Engineer: The target is a DUF3320 domain-containing protein from Acidithiobacillus: MAARKIYAKNADELTPTTKNINFFQVSDLSSLFSRVDAKKFYEPDYNPILEEMIAQVISAEGPVREDVLARRIARAHDWARTGARIQSRIKELAKKHYPTTKEGIGLFFWPIGSNLATFPVFRRPFGQNVRPVDEIALPEIIALAREISVQGMEGENAISAMARVAGLQKLHTSSRHRIKKAWSESKMHD

The starting minibinder is: MSIVEILMEILMALDKIYNVVEKQEKKSPPGSKKRKKYKKILKELDKAFDELEDLLIEEIKKQ

Predicted complex (target, then binder):
Amino acid sequence: MAARKIYAKNADELTPTTKNINFFQVSDLSSLFSRVDAKKFYEPDYNPILEEMIAQVISAEGPVREDVLARRIARAHDWARTGARIQSRIKELAKKHYPTTKEGIGLFFWPIGSNLATFPVFRRPFGQNVRPVDEIALPEIIALAREISVQGMEGENAISAMARVAGLQKLHTSSRHRIKKAWSESKMHD
Amino acid sequence: MSIVEILMEILMALDKIYNVVEKQEKKSPPGSKKRKKYKKILKELDKAFDELEDLLIEEIKKQ
């Protein structure tokens, strides 16, 4: 699946962004693999390793939904399953240090010091790293909506353009609803 | 082998079984009887995971 950039016909004009293009990358936990010990996952003495993994995921991917965070860490332990006890354990460790926002689709963890109300530049797909729209925090989707709005697009064309920039091949009802919500909210503050 | 070690070995083995069943479920045609059976098996495995994890967590607290 290939990432695409979508421009309005007159997008050749200079844009005011200093971080013109950002790409989303899944966190790389390989530096911690020598310290992974799945047999110790539930032991309190193992908390420091889990906290280092949490820090790396949130730094690379944040804002990140709590279940996605837990999934990254579970996969780093070679587990296929990410159940409620794993999610709860990771959530409780992360809540000690990282700010959160709550949306209807879940809880998102942000890097320390983040402005929780806004996101600077939408992170585009890179290679196979297309994110489901429900895994992207609303402020980040609003940043995309602002990019599209500045190019002068409106209505259904704007929604379709946002979907293409996000790398979606099909726009399911729930994804469309979330994109439309971000578009509507971007217009309330422009 | 301690009870904590035994429970962890069981959980790690169960995760391998879960992985194999999940792959078969995803290979099955959407809406097929076979896929529905695999989904039911995964649901039962989830219940077993929950119970074993609860036992493990309680045994760790006793240490």

Analyst: All structures and binding outcomes here are computed predictions, not measurements.

Engineer: Binder Phe49 rests against target Arg81, and binder Leu56 against target Tyr42. Do p.Phe49Tyr and p.Leu56Asp make the binder stick better?

Analyst: No, predicted binding is far worse, so the starting design remains the running best. No reliable bound arrangement emerges. A charge beside the target's Tyr42 ring may be costly, or the added hydroxyl may fit poorly.

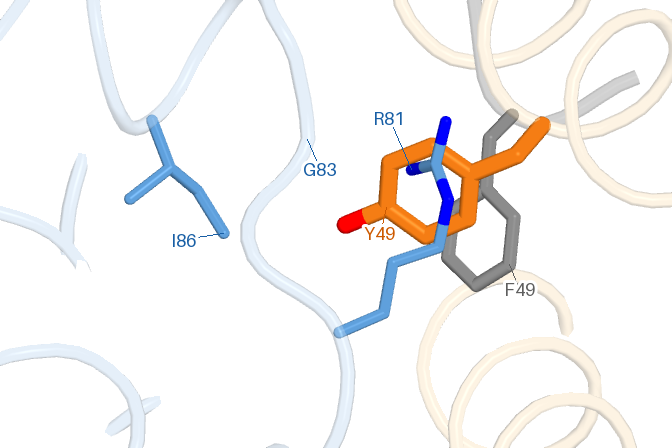
The p.Phe49Tyr mutation, with the old side chain gray, the new one orange, and target Arg81, Gly83 and Ile86 blue. In every panel, a dashed line is a polar contact in that particular model; some don't hold up in repeat predictions, and the text doesn't count them.

Engineer: Binder Asp46 forms a salt bridge with target Arg81, while binder Leu56 meets target Tyr42. Do p.Asp46Leu and p.Leu56His make a better binder?

Analyst: No, a far worse one in the prediction. His56 still meets target Tyr42, but Leu46 only grazes target Arg81, which also loses its bridge to binder Asp50. Stripping that arginine of its charge partners is a likely cost.

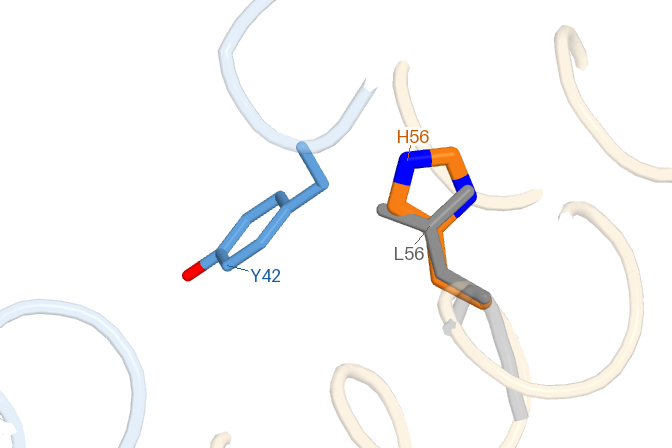
The p.Leu56His mutation beside target Tyr42.

Engineer: Binder Glu53 hydrogen-bonds to target Tyr42, lies against it and target Arg85, and bridges to target Arg81. Binder Glu22 and Gln63 only brush target Ala80 and Glu43, respectively. True or false: the p.Glu22Gln, p.Glu53Asp and p.Gln63Met variant would outperform the running best.

Analyst: False, it is expected to underperform badly. Asp53 keeps only target Arg85, Gln22 stays marginal, and Met63 finds no lasting partner. Binder Met8 and Asp50 lose their packing with target Tyr42 and Arg85, respectively. Aspartate may be too short to do glutamate's job here.

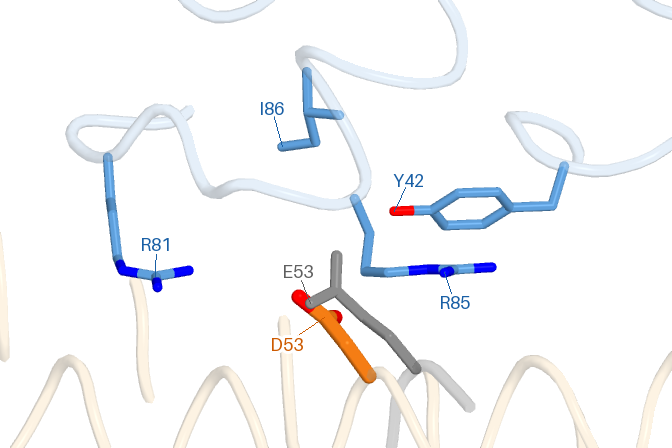
The p.Glu53Asp mutation with target Tyr42, Arg81 and Arg85.

Engineer: In the binder's first helix, Met12 touches target Lys39, while Asp15 sits against target Trp79 and Ala80 and hydrogen-bonds to the target backbone at Ala80 and Arg81. Do p.Met12Val and p.Asp15His tighten binding?

Analyst: Yes, predicted binding improves, and this becomes the running best. Val12 touches target Ala38 and Lys39, and His15 lies against target Trp79 without the old backbone bonds. Binder Asn19 trades packing for hydrogen bonds to the target backbone at Asp78 and Ala80. Binder Tyr18 gains target Ala80, though binder Met8 leaves target Tyr42. Together, the compact valine and the histidine ring may seat the helix better against these loops.

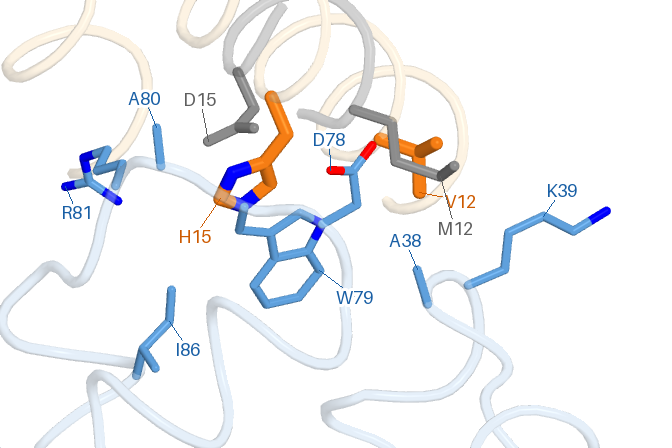
The p.Asp15His and p.Met12Val mutations with target Ala38, Lys39, Asp78, Trp79 and Ala80.

Engineer: Binder Tyr18 now contacts target Ala80 and Arg81, and binder Phe49 contacts the same arginine. Is the binder better with p.Tyr18Phe and p.Phe49Leu?

Analyst: No, it is predicted to be worse. Both replacements keep their partners, and binder Leu11 and His15 even gain target Tyr42 and Arg81, respectively. The contacts don't explain the decline.

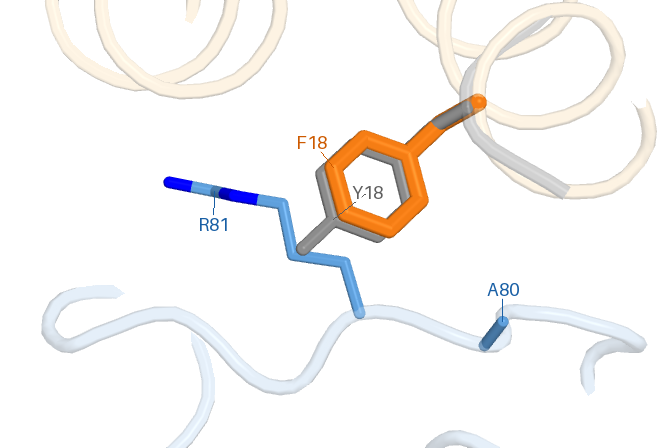
The p.Tyr18Phe mutation beside target Ala80 and Arg81.

Engineer: Target Arg81 pairs with binder Asp46 and leans on binder Phe49. True or false: p.Asp46Ser with p.Phe49Trp would beat the running best.

Analyst: False, its modelled binding falls far behind. Both new residues touch target Arg81, and Ser46 hydrogen-bonds to it, but the salt bridges from binder positions 46 and 53 disappear. A neutral hydrogen bond probably cannot replace that charge pairing.

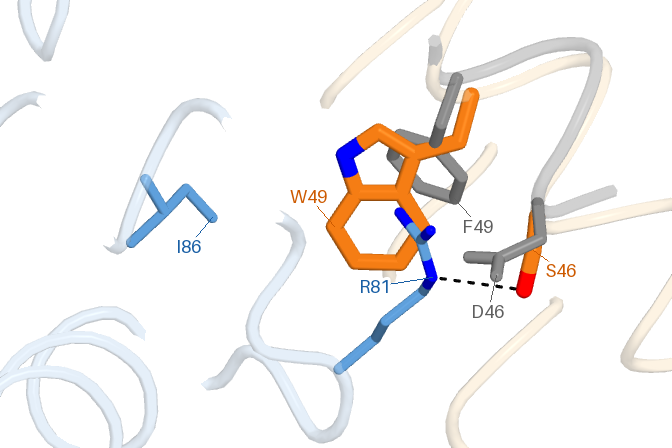
The p.Phe49Trp and p.Asp46Ser mutations with target Arg81 and Ile86.

Engineer: Binder Glu22 skims target Ala80, and binder Phe49 lies against target Arg81. Do p.Glu22Lys and p.Phe49Tyr help the binder stick?

Analyst: No, they make predicted binding much worse. Lys22 settles against target Ala80 and Tyr49 keeps target Arg81, so the contacts offer no clear cause. Positive charge near an arginine-bearing loop could hurt, as could the hydroxyl.

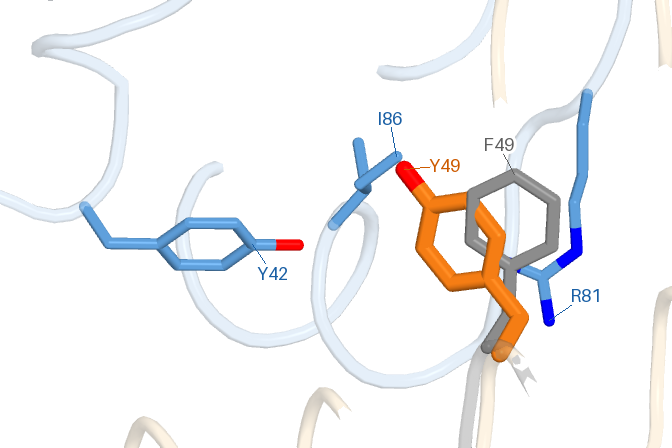
The p.Phe49Tyr mutation with target Tyr42, Arg81 and Ile86.

Engineer: Binder Glu9 lies along target Lys39 in a salt bridge, and binder Asn19 bonds to the target backbone at Asp78 and Ala80. Do p.Glu9Val and p.Asn19Asp give a better binder?

Analyst: No, a worse one, as modelled. Val9 touches target Lys39 without the bridge. Asp19 touches and bonds to target Ala80 but loses target Asp78, and binder Tyr18 slips off that alanine. Unlike asparagine, charged aspartate cannot donate a side-chain hydrogen bond, which may compound the lost bridge.

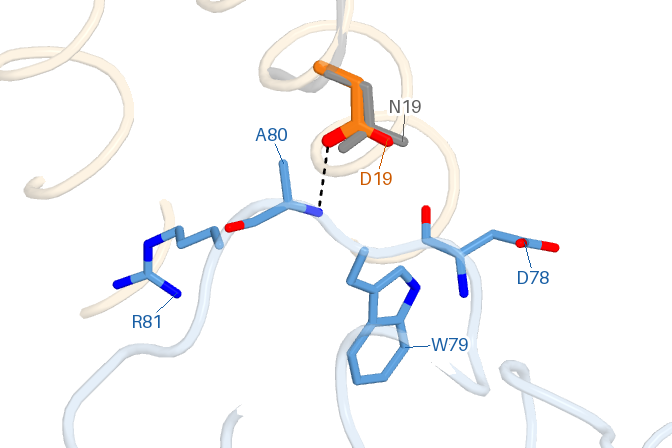
The p.Asn19Asp mutation beside target Asp78, Trp79, Ala80 and Arg81.

Engineer: Binder His15 rests on target Trp79, and binder Tyr18 on target Ala80 and Arg81. True or false: p.His15Tyr with p.Tyr18Glu would outperform the running best.

Analyst: False, it is predicted to do far worse, with no trustworthy placement on the target. A larger ring at 15 might crowd the loop, while glutamate at 18 gives up a broad packing surface.

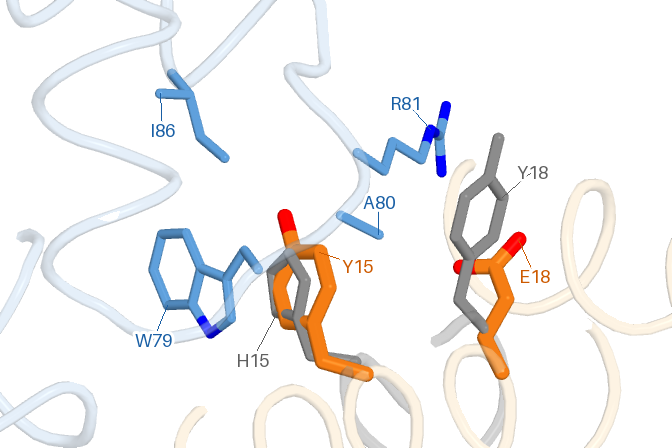
The p.His15Tyr and p.Tyr18Glu mutations with target Trp79, Ala80 and Arg81.

Engineer: Binder Glu9 bridges to target Lys39, binder Lys23 has no consistent target partner, and binder Leu56 touches target Tyr42. Do p.Glu9Asp, p.Lys23Tyr and p.Leu56Ala strengthen binding?

Analyst: Yes, computed binding improves, and all three mutations join the running best. Asp9 keeps the packing and bridge with target Lys39, while neither Tyr23 nor Ala56 steadily engages the target. Binder Met8 regains target Tyr42, and binder Gln63 hydrogen-bonds to target Glu43. A small, neutral, helix-friendly alanine may let its neighbors settle better, but no mutation can be credited alone.

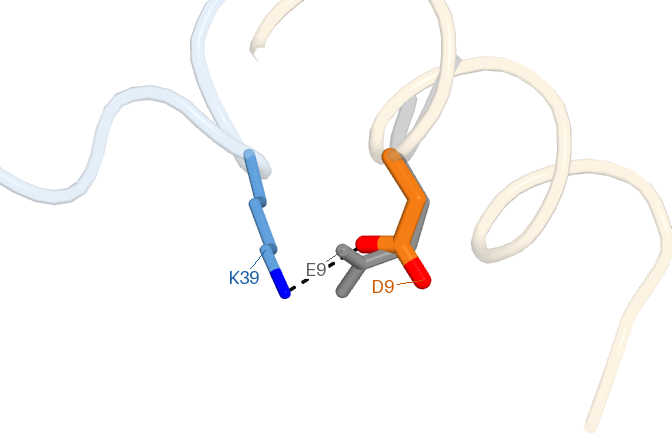
The p.Glu9Asp mutation beside target Lys39.

Engineer: Binder Asp9 pairs with target Lys39, binder Tyr18 covers target Ala80 and Arg81, and binder Glu53 links target Tyr42, Arg81 and Arg85. Do p.Asp9Asn, p.Tyr18Met and p.Glu53Asp make a better binder?

Analyst: No, a much worse one by prediction, and its position on the target is uncertain. Removing a charge, losing a ring and shortening an acid may weaken several anchors at once.

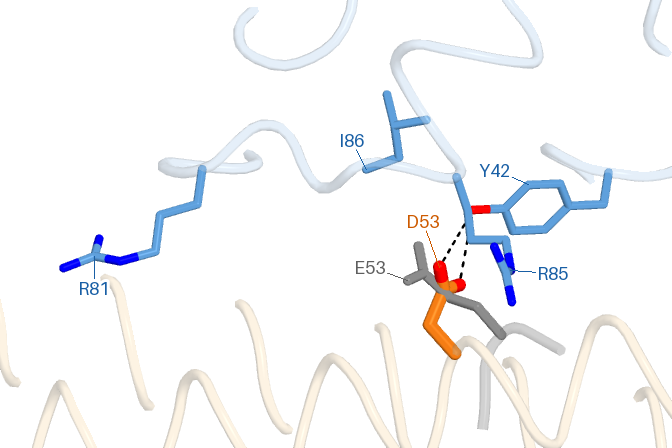
The p.Glu53Asp mutation with target Tyr42, Arg81, Arg85 and Ile86.

Engineer: Binder Asp46 bridges to target Arg81, and binder Ile60 sits against target Tyr42 and Glu43. True or false: p.Asp46Glu with p.Ile60Met would beat the running best.

Analyst: False, it is expected to underperform. Glu46 keeps the bridge and adds packing, and Met60 keeps the same partners. However, binder Glu53 stops packing against target Tyr42, and binder Gln63 loses its bond to target Glu43. The longer side chains may nudge the second helix out of place.

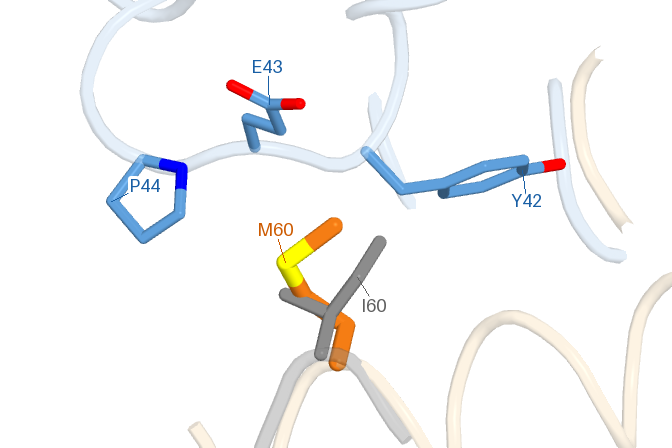
The p.Ile60Met mutation beside target Tyr42, Glu43 and Pro44.

Engineer: Binder Val4 grazes target Glu43, and binder His15 lies on target Trp79. Do p.Val4Ala and p.His15Asn make the binder stick better?

Analyst: No, predicted binding worsens. Ala4 has no stable target contact. Asn15 touches target Trp79, as binder Met8, Leu11 and Phe49 now do, and bonds to the target backbone at Asp78 and Ala80. But binder Asn19 loses those same bonds, and binder Gln63 releases target Glu43. The asparagines may be competing for one site.

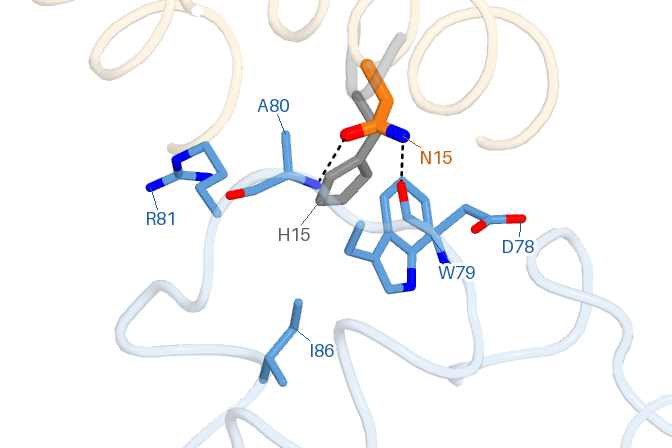
The p.His15Asn mutation with target Asp78, Trp79 and Ala80.

Engineer: Binder Asp9 and Asp54 bridge to target Lys39 and Arg85, respectively, and binder Tyr18 contacts target Ala80 and Arg81. Is the binder better with p.Asp9Glu, p.Tyr18Gln and p.Asp54Glu?

Analyst: No, it is computed to be far worse. Both acids keep their bridges, but Gln18 retains only target Arg81. That arginine exchanges binder Phe49 and Asp50 for binder Glu22 and Leu42. Losing the tyrosine ring may let it shift into a less favorable arrangement.

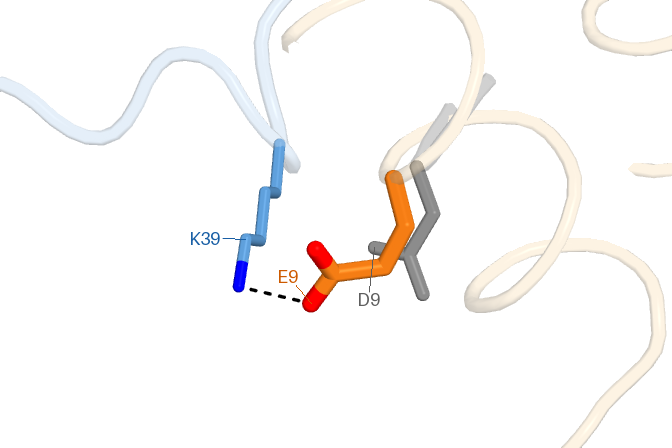
The p.Asp9Glu mutation beside target Lys39.

Engineer: Binder Asn19 bonds to the target backbone at Asp78 and Ala80, binder Glu53 engages target Tyr42, Arg81 and Arg85, and binder Asp54 bridges to target Arg85. True or false: p.Asn19Met, p.Glu53Leu and p.Asp54Thr together would outperform the running best.

Analyst: False, the prediction puts them far behind and yields no dependable complex. Removing hydrogen-bonding groups and negative charge probably leaves the target's backbone and arginines poorly matched.

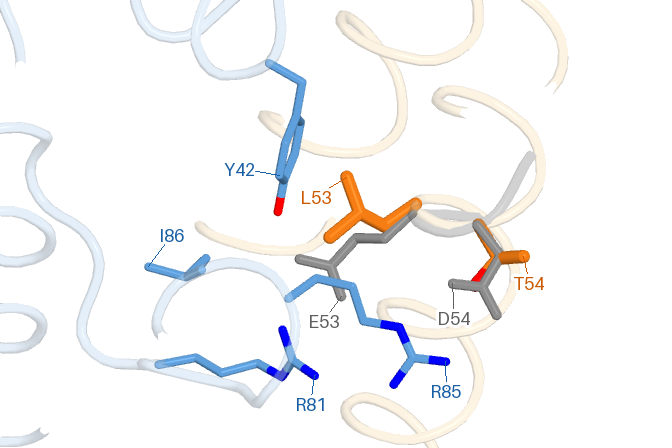
The p.Glu53Leu and p.Asp54Thr mutations, overlaid on the earlier design's pose, with target Tyr42, Arg81 and Arg85.

Engineer: Binder Met8 nestles against target Lys39 and Tyr42, and binder His15 against target Trp79. Do p.Met8Asp and p.His15Val improve the hold on the target?

Analyst: No, predicted binding drops sharply, with no convincing bound structure. A short, charged aspartate likely cannot replace methionine's nonpolar packing, and valine may cover the target tryptophan poorly.

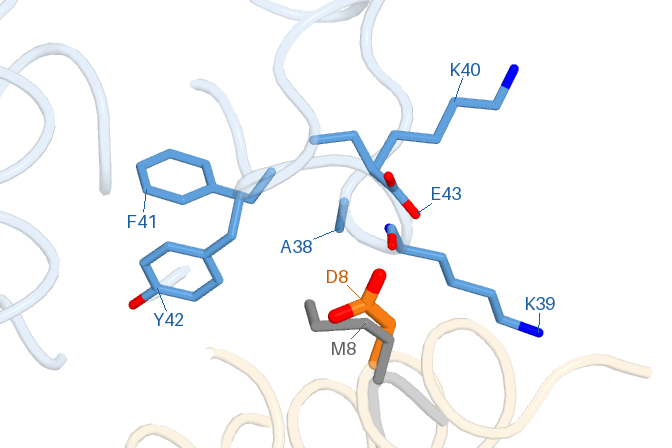
The p.Met8Asp mutation, overlaid on the earlier design's pose, with target Lys39, Phe41 and Tyr42.

Engineer: Binder Tyr18 touches target Ala80 and Arg81, while binder Glu53 connects target Tyr42, Arg81 and Arg85. Do p.Tyr18Trp and p.Glu53Tyr make a better binder?

Analyst: No, a far worse one is predicted. Trp18 keeps its partners, and Tyr53 touches target Tyr42 and Arg85 but lacks glutamate's hydrogen bond and salt bridge. Target Tyr42 gains other contacts, yet target Lys39 loses packing from binder Met8 and Asp9, and binder Asp50 loses its bridge to target Arg85. Aromatic bulk seems a poor substitute for the polar network.

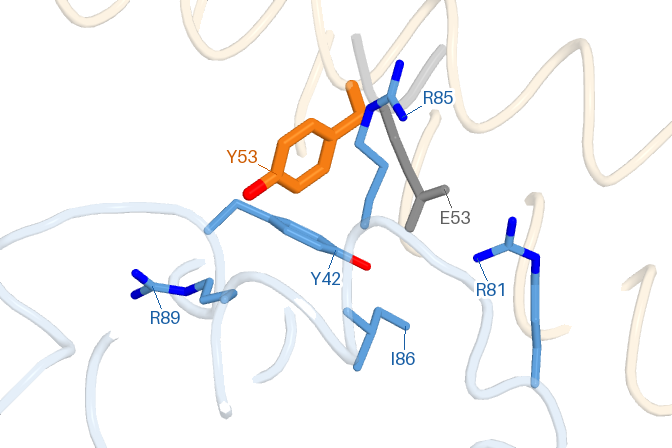
The p.Glu53Tyr mutation with target Tyr42, Arg81, Arg85 and Arg89.

Engineer: Which design is best overall?

Analyst: The one carrying p.Glu9Asp, p.Met12Val, p.Asp15His, p.Lys23Tyr and p.Leu56Ala. It is predicted to bind far better than the start, with a confidently modelled interface. Its sequence is: MSIVEILMDILVALHKIYNVVEYQEKKSPPGSKKRKKYKKILKELDKAFDELEDLAIEEIKKQ

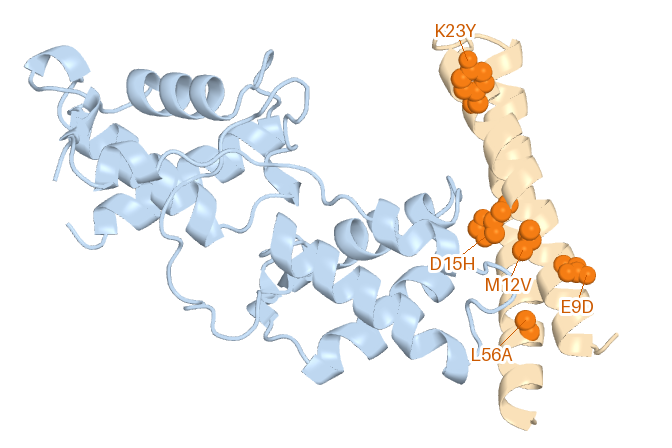
The final complex, with the target pale blue, the binder pale orange, and side chains that differ from the start as orange spheres.

Engineer: What does this target want from a binder?

Analyst: Every variant combines mutations, so single-position preferences are inferences. The predictions favor an acidic second helix, with binder Asp46, Asp50, Glu53 and Asp54 facing the target's Arg81 and Arg85 patch. Position 53 appears to need both glutamate's charge and its reach. Binder Tyr18 and Phe49 supply rings against target Arg81, and every variant replacing either fares worse.

Along the binder's first helix, they favor nonpolar Met8 and Val12 and an acid at 9 around target Lys39, His15 against target Trp79, and the Asn19 amide for the loop backbone. Binder Ile57 and Ile60 cover target Tyr42, binder Gln63 bonds to target Glu43, and binder position 56 can be small and neutral.

They disfavor removing the salt-bridging acids, putting charge at binder positions 8 or 56, and enlarging the rings beside target Arg81. Extra contacts do not appear to compensate for disturbing the existing polar network.